The target was an NAD(P)H-dependent FMN reductase from Sphingomonadaceae.

Target sequence: MATTIGIIAGSAREGSLNVRLAELIAERLAQGGKAVWQASHADLDLPIFHGDLERTVFPAAALALKQRIAACDALVLVSPEYNSSVAPLLKNALDWASRSTGDEMALAVSAFRGKPVLLASATPGPGAGIRVLGHLRQIVQALQMLALPIELRVGNALAVFGGDVPDALTGQIALACDSLVDLAERLRP

Starting nanobody sequence: QVQLVESGGGLVQAGGSLRLSCAASRRTSSIRFMAWFRQAPGKEREFVAKIYWKDGSTTYGDSVKGRFTISRDKGKNTVYLQMDSLKPEDTAVYYCAALVATVTDGIRRYNLYWGQGTQVTVSS

Here is the predicted structure of the unmutated complex.
């Protein structure tokens, strides 16, 4: 059975640099023979997390996302940098998907615990998402994930994605994807 | 499910040219890109060229840059590989591939489909 990789990009807007980066990652993984899914804007269009909603009507879309994350062998999380931090769309999706459901113990983080993750960001300026990826690394640590030491950081992304993708970036994507897949496959039973 | 049928392979002398074609059997609005790969005996499959279906942008492997040109005809659901200045090292089975992205229940899924391959032999 093919290794399954899930991709969640924290931007839904048309023309998003981070959606483009997520697509390049997905294409490389699929080219390598992996089963790949990417969460759509609709999957991430969840109400803002709060405890009252969690207790009364847990959104079906949040449960579906959690189940999809639980079922895959590894994740890729792609975030723009908003105010030096993680995009609210991505953060909210993680907040919902991390909640305990059914008979799970509190703080089980069952969909995330022990799952390999690749972190990525694209920015229009030269910052390349170094700040957002630092924050995201702390988040996935709290979710008890196995974050790769390698990250994908794409600065000046309007120019980088405005023509043919540079060979250097293609090589970086291949290395990151191969590393993620290698870890995920070593951990499969 | 997408079926890919390659044609245009054959025997050609070094320095010559060939044009490969690959037709997709279904209408392919879900195609992200089509690509060519090749595999010589005893070697791993090697990327040759890729063309994104929507905007036509292209990427080439280092060993073929400047000699090969990938193009597409969206109306015929067909990708082409024009191979010029052929060398004996280009001898291989050439495979067409298509990356298809479909959305089901709000999830985008990616699948890579392969053709059967067509033999290209370059003699001195």
């Amino acid at each position: 059975m093919a290794t399954t990789i899930g991709i969640i990009a924290g931007s839904a807007r048309e023309g998003s640099l981070n959606v483009r980066l997520a697509e390049l990652i997905a294409e490389r993984l699929a080219q390598g023979g992996k089963a790949v899914w990417q969460a759509s804007h609709a999957d991430l269009d969840l109400p803002i997390f709060h405890g009252d909603l969690e207790r009364t009507v847990f959104p079906a879309a949040a449960l579906a996302l959690k189940q999809r994350i639980a079922a895959c062998d590894a994740l890729v999380l792609v975030s723009p940098e908003y105010n030096s931090s993680v995009a609210p769309l991505l953060k909210n999706a993680l907040d919902w998907a991390s909640r305990s459901t059914g008979d799970e113990m509190a703080l089980a983080v069952s969909a995330f615990r022990g799952k390999p993750v690749l972190l990525a960001s694209a920015t229009p300026g030269p910052g390349a998402g170094i700040r957002v990826l630092g924050h995201l690394r702390q988040i996935v640590q709290a979710l008890q994930m196995l974050a790769l030491p390698i990250e994908l950081r794409v600065g000046n992304a309007l120019a980088v994605f405005g023509g043919d993708v540079p060979d250097a970036l293609t090589g970086q994507i291949a290395l990151a994807c191969d590393s993620l897949v290698d870890l995920a496959e070593r951990l499969r039973p | 499910q997408v079926q890919l049928v390659e044609s245009g392979g054959g025997l050609v002398q070094a320095g010559g040219s060939l044009r490969l074609s690959c037709a997709a059997s279904r209408r392919t609005s879900s195609i992200r890109f089509m690509a060519w790969f090749r595999q010589a005996p005893g070697k791993e499959r090697e990327f040759v060229a890729k063309i994104y279906w929507k905007d036509g942008s292209t990427t080439y492997g280092d060993s073929v840059k400047g000699r090969f040109t990938i193009s597409r005809d969206k109306g015929k659901n067909t990708v082409y590989l024009q191979m010029d200045s052929l060398k004996p090292e280009d001898t291989a089975v050439y495979y067409c591939a298509a990356l298809v992205a479909t959305v089901t229940d709000g999830i985008r899924r990616y699948n890579l489909y392969w053709g059967q391959g067509t033999q290209v032999t370059v003699s001195s």

All structures and binding effects described here were predicted by computer, and none was measured in a laboratory.

The first variant, I107Q in the nanobody's CDR3, was predicted to bind worse than the starting design. I107 had rested against the target's W37, D43 and R68, and with glutamine there the nanobody could not be placed reliably. A flexible amide may have been a poor partner for the tryptophan ring.

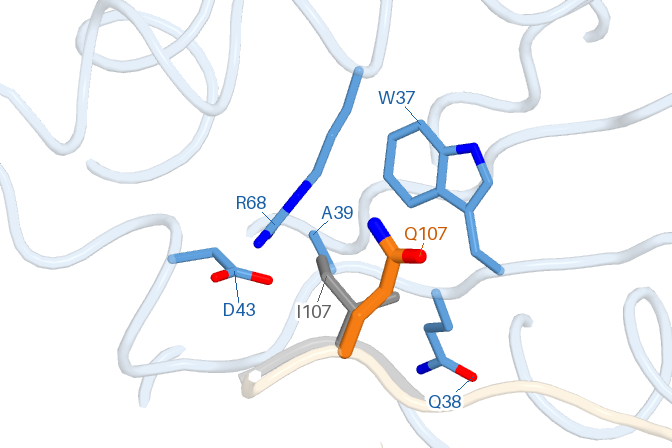
I107Q, with the old side chain in gray, the new one in orange, and target residues including W37, D43 and R68 in blue. Here and below, any dashes link polar atoms that lie close in one sampled model; the description keeps to bonds found in a majority of the models.

Pairing F33L in CDR1 with I107V ranked far lower than the start. F33 had lain against target E27, and I107 against the patch around target W37. Both swaps shrank a hydrophobic side chain, which may have loosened the fit, but no dependable structure emerged to confirm this.

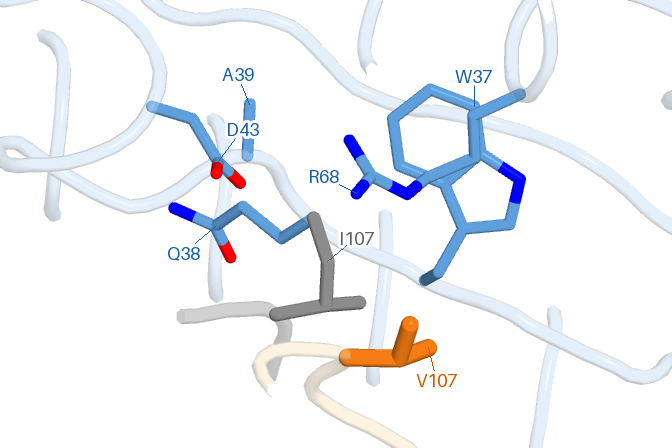
I107V, overlaid on the earlier pose beside target W37, D43 and R68.

Together, R32K in CDR1, Y52F in CDR2 and R108L in CDR3 were predicted to weaken binding greatly. R32 had formed salt bridges with target E23 and E27, Y52 a hydrogen bond with E27, and R108 a salt bridge with E23. The new binding mode was uncertain, but every swap altered a polar partner of the same acidic helix.

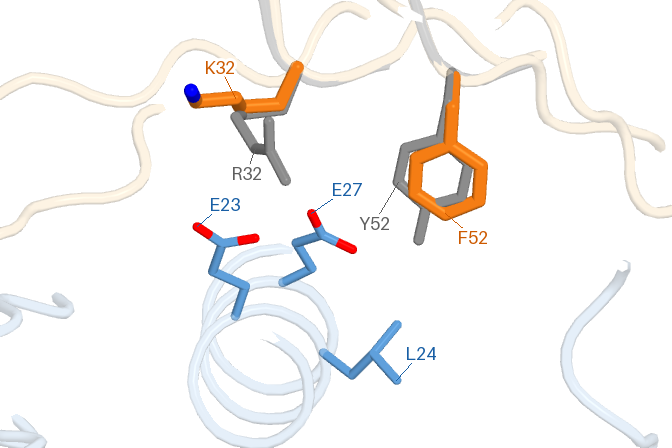
Y52F and R32K, overlaid on the earlier pose near target E23, L24 and E27.

I107T ranked about level with the starting design, which remained the current lead. Threonine kept the packing against target W37 and R68 and formed hydrogen bonds with D43 and R68. Branched like isoleucine, it apparently made up in polar contacts what it gave away in hydrophobic surface.

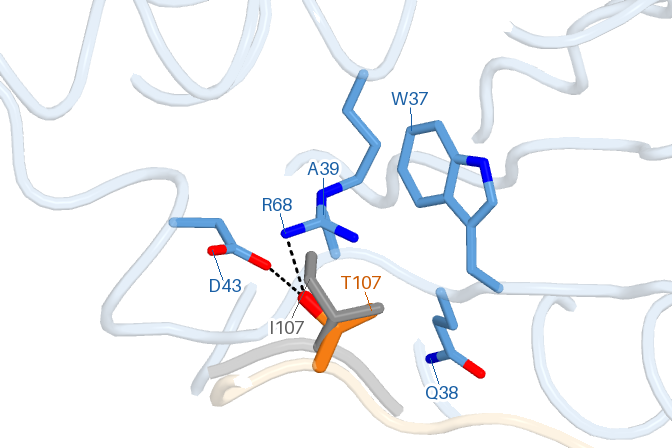
I107T among target W37, D43 and R68.

The CDR3 swaps L99W and Y110N gave a variant predicted to bind far worse. L99 had touched target E27, while Y110 had covered target A26 and V36 and hydrogen-bonded to Q38 and the V36 backbone. With no trustworthy model of the variant, crowding at 99 and loss of the ring at 110 were both plausible causes.

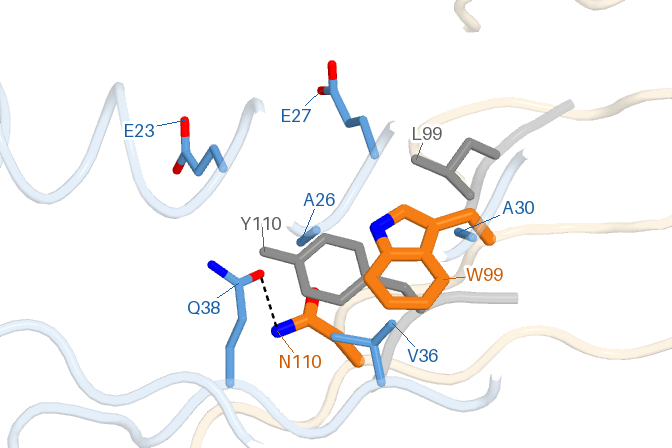
Y110N and L99W near target A26, E27, V36 and Q38.

A variant carrying R32Y, L99R and R108Y ranked far lower. It removed both arginines that had paired with target E23 and put a charge where leucine had packed against target E27. Its placement was unresolved, and no single swap could be blamed.

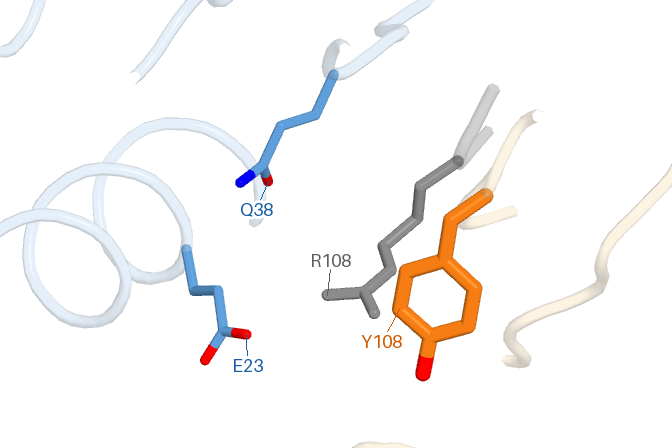
R108Y, overlaid on the earlier pose next to target E23 and Q38.

Y52F alone was predicted to weaken binding sharply. Tyrosine had both packed against target E27 and hydrogen-bonded to it, and the variant had no convincing bound position. Since phenylalanine lacks only the hydroxyl, that hydrogen bond was probably an important anchor.

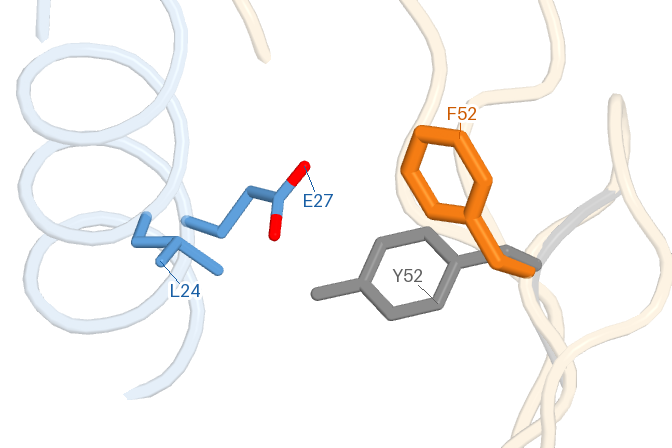
Y52F, overlaid on the earlier pose by target L24 and E27.

Combining R32K with S57Y in CDR2 ranked lower. R32 had bridged target E23 and E27, whereas S57 had only grazed target D164. Lysine may have spanned the two glutamates less well, or tyrosine may have been too bulky, but the modelled complex was too uncertain to tell.

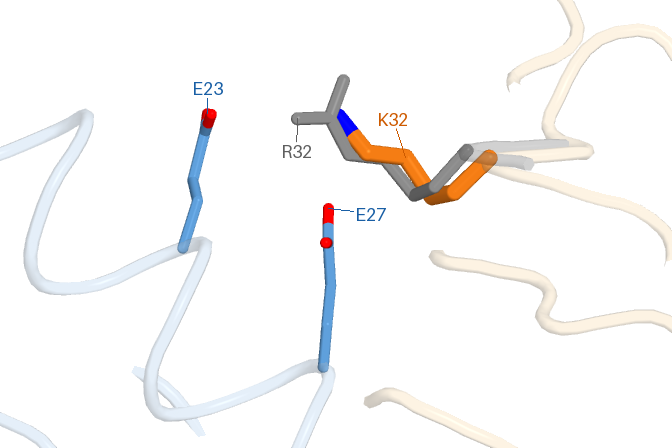
R32K facing target E23 and E27.

With Y52R, T58K and Y110K, the nanobody was predicted to bind much worse. T58 had made only glancing contact with target D164, but Y52 had held target E27, and Y110 had lain over target A26 and V36. No reliable arrangement was found, and the loss of both rings seemed a likely cause.

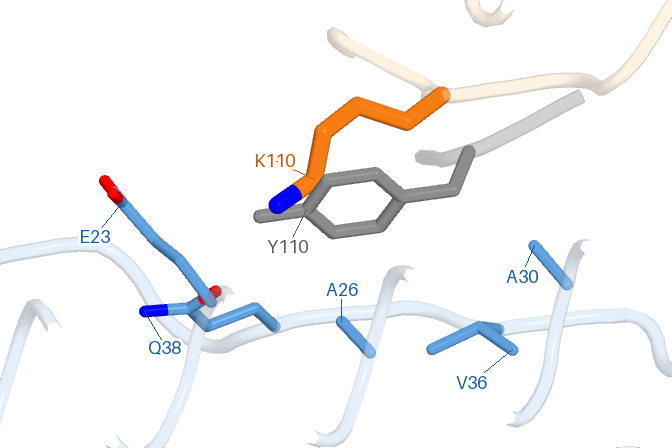
Y110K, overlaid on the earlier pose near target A26, V36 and Q38.

L112M in CDR3 was predicted to strengthen binding, and this variant became the current lead. Methionine sat against target Q31 just as leucine had, so the contacts did not explain the gain. Its more flexible chain may simply have fitted the helix surface better.

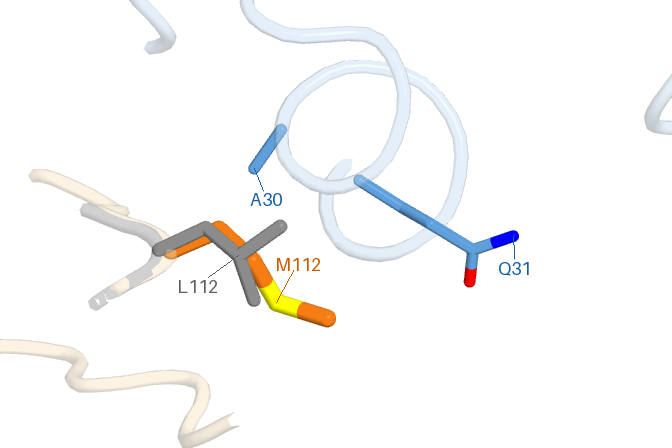
L112M beside target A30 and Q31.

Adding L99I, R108K and R109W left predicted binding essentially unchanged, and they were not kept. Packing at position 99 shifted from target E27 to A30, and K108 retained the backbone hydrogen bond to target Q38. W109 removed a positive charge near target R68 and lay against target T4, A35, V36 and W37. The extra contacts brought no net benefit, perhaps because gains and losses cancelled.

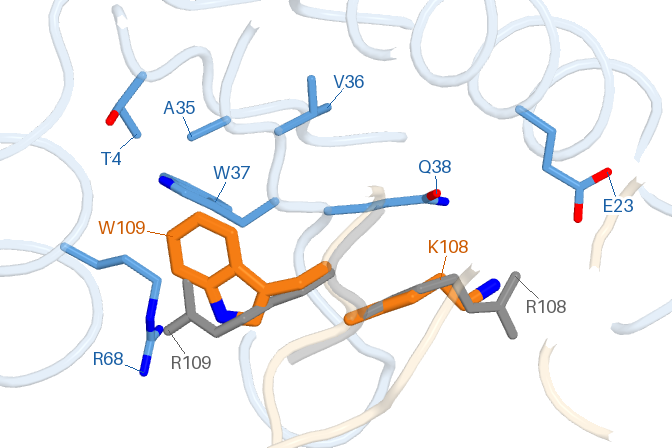
R109W and R108K with target T4, E23, V36, W37, Q38 and R68.

The single swap R109G ranked far below the current lead. It too removed the charge near target R68, yet the nanobody no longer had a well-defined position. Its neighbors R108 and Y110 had paired backbone to backbone with a target strand, and glycine probably made that stretch too flexible.

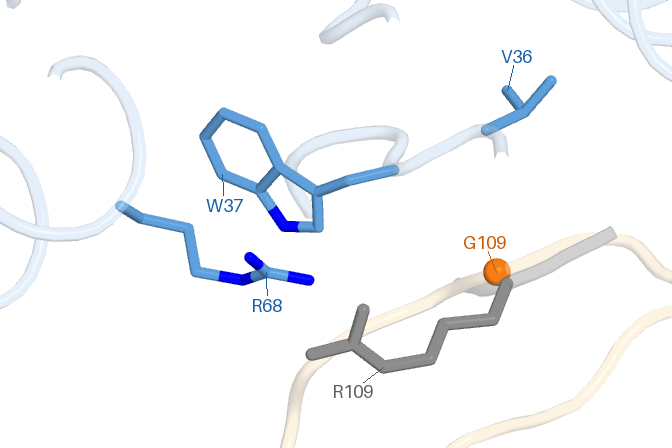
R109G near target V36, W37 and R68.

Next came I107F with Y110W, a pair predicted to bind better and carried forward. In the current lead, I107 had touched target W37 and R68, and phenylalanine also reached A39, D43 and L65. W110 preserved the tyrosine's hydrogen bonds and extended its packing from target A26 and V36 to E23, E27 and Q38. Larger aromatic surfaces appeared to fill these sites better, although their separate contributions were unknown.

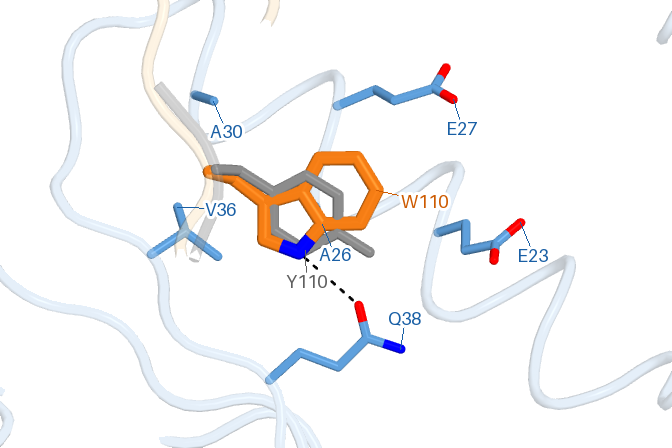
Y110W against target E23, A26, E27, V36 and Q38.

R32Y, R108K and R109E together ranked higher and were adopted into the current lead. Y32 traded salt bridges with target E23 and E27 for packing against both and a hydrogen bond to E23, while removing a positive charge near target R20. K108 maintained the salt bridge to target E23 and the backbone bond to Q38. E109 turned a like-charge encounter with target R68 into a salt bridge.

Elsewhere, F107 gained contact with target A64 and M112 with target A30, while the nanobody's K65 lost its salt bridge to target D167. Better charge matching was a reasonable explanation, though no swap was isolated. R32Y had also appeared in a much lower-ranked variant, a reminder that a combination says little about any one of its members.

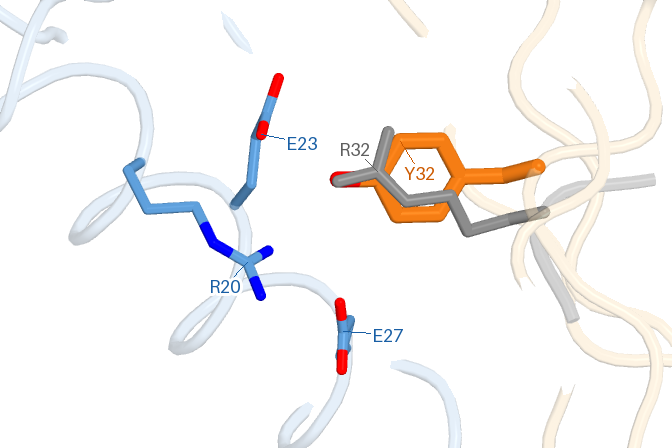
R32Y alongside target R20, E23 and E27.

K108G was predicted to weaken binding severely, and was set aside. Lysine had supplied a salt bridge to target E23 and a backbone bond to target Q38, and without it no credible complex was modelled. Glycine removed the charge and may also have loosened the strand pairing.

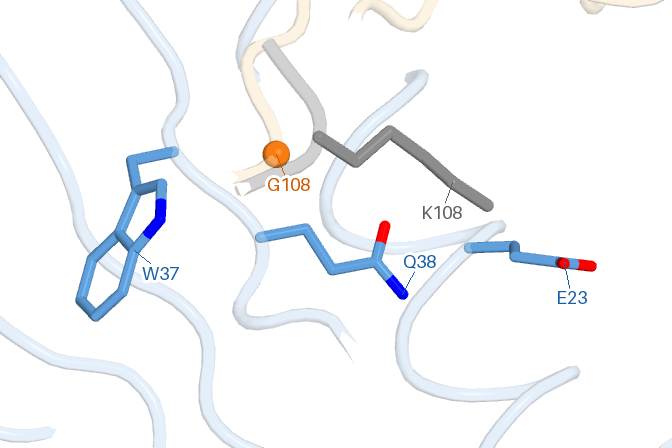
K108G near target E23, W37 and Q38.

A variant with E109D, W110L and M112V ranked far lower than the current lead. D109 still paired with target R68. L110 kept its backbone bond to target V36 but lost the packing against E23 and A26 and the hydrogen bond to Q38. V112 lost target Q31 and scarcely reached A30. The hydrogen bond from Y32 to target E23 also disappeared, as did a like-charge contact between the nanobody's D62 and target D167. The smaller side chains at 110 and 112 probably left too much of the helix uncovered.

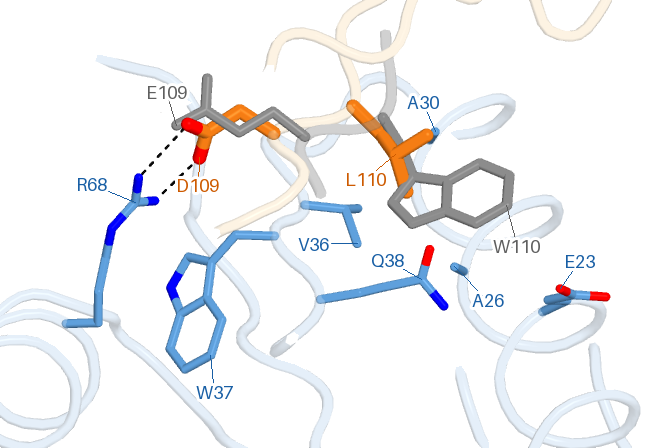
W110L and E109D with target E23, A26, V36, Q38 and R68.

The best design therefore carried R32Y, I107F, R108K, R109E, Y110W and L112M, and was predicted to bind far better than the start.

Final nanobody sequence: QVQLVESGGGLVQAGGSLRLSCAASRRTSSIYFMAWFRQAPGKEREFVAKIYWKDGSTTYGDSVKGRFTISRDKGKNTVYLQMDSLKPEDTAVYYCAALVATVTDGFKEWNMYWGQGTQVTVSS

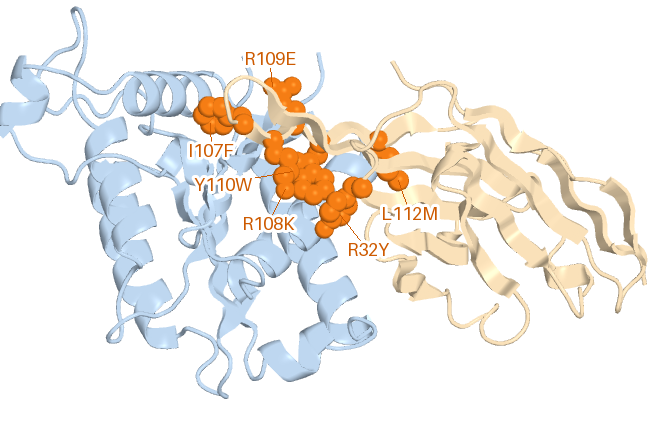
The whole final complex, with the target in pale blue, the nanobody in pale orange, and side chains that differ from the start as orange spheres.

Against this target, the predictions favored a CDR3 that paired its backbone with the target strand at V36 and Q38 and placed large aromatic side chains at 107 and 110. Between them, they favored a positive residue at 108 for target E23 and a negative one at 109 for target R68. Along the target helix, the preferred nanobody had methionine at 112 against A30 and Q31, tyrosine at 32 against E23, and the Y52 hydroxyl on E27, supported by its own F33, K50 and L99. Of the retained swaps, only L112M was tested alone.

The predictions argued against glycine at 108 or 109, glutamine at 107 and removal of the hydroxyl at 52. On the evidence of combined swaps, they also disfavored non-aromatic residues at 110 and a short side chain at 112.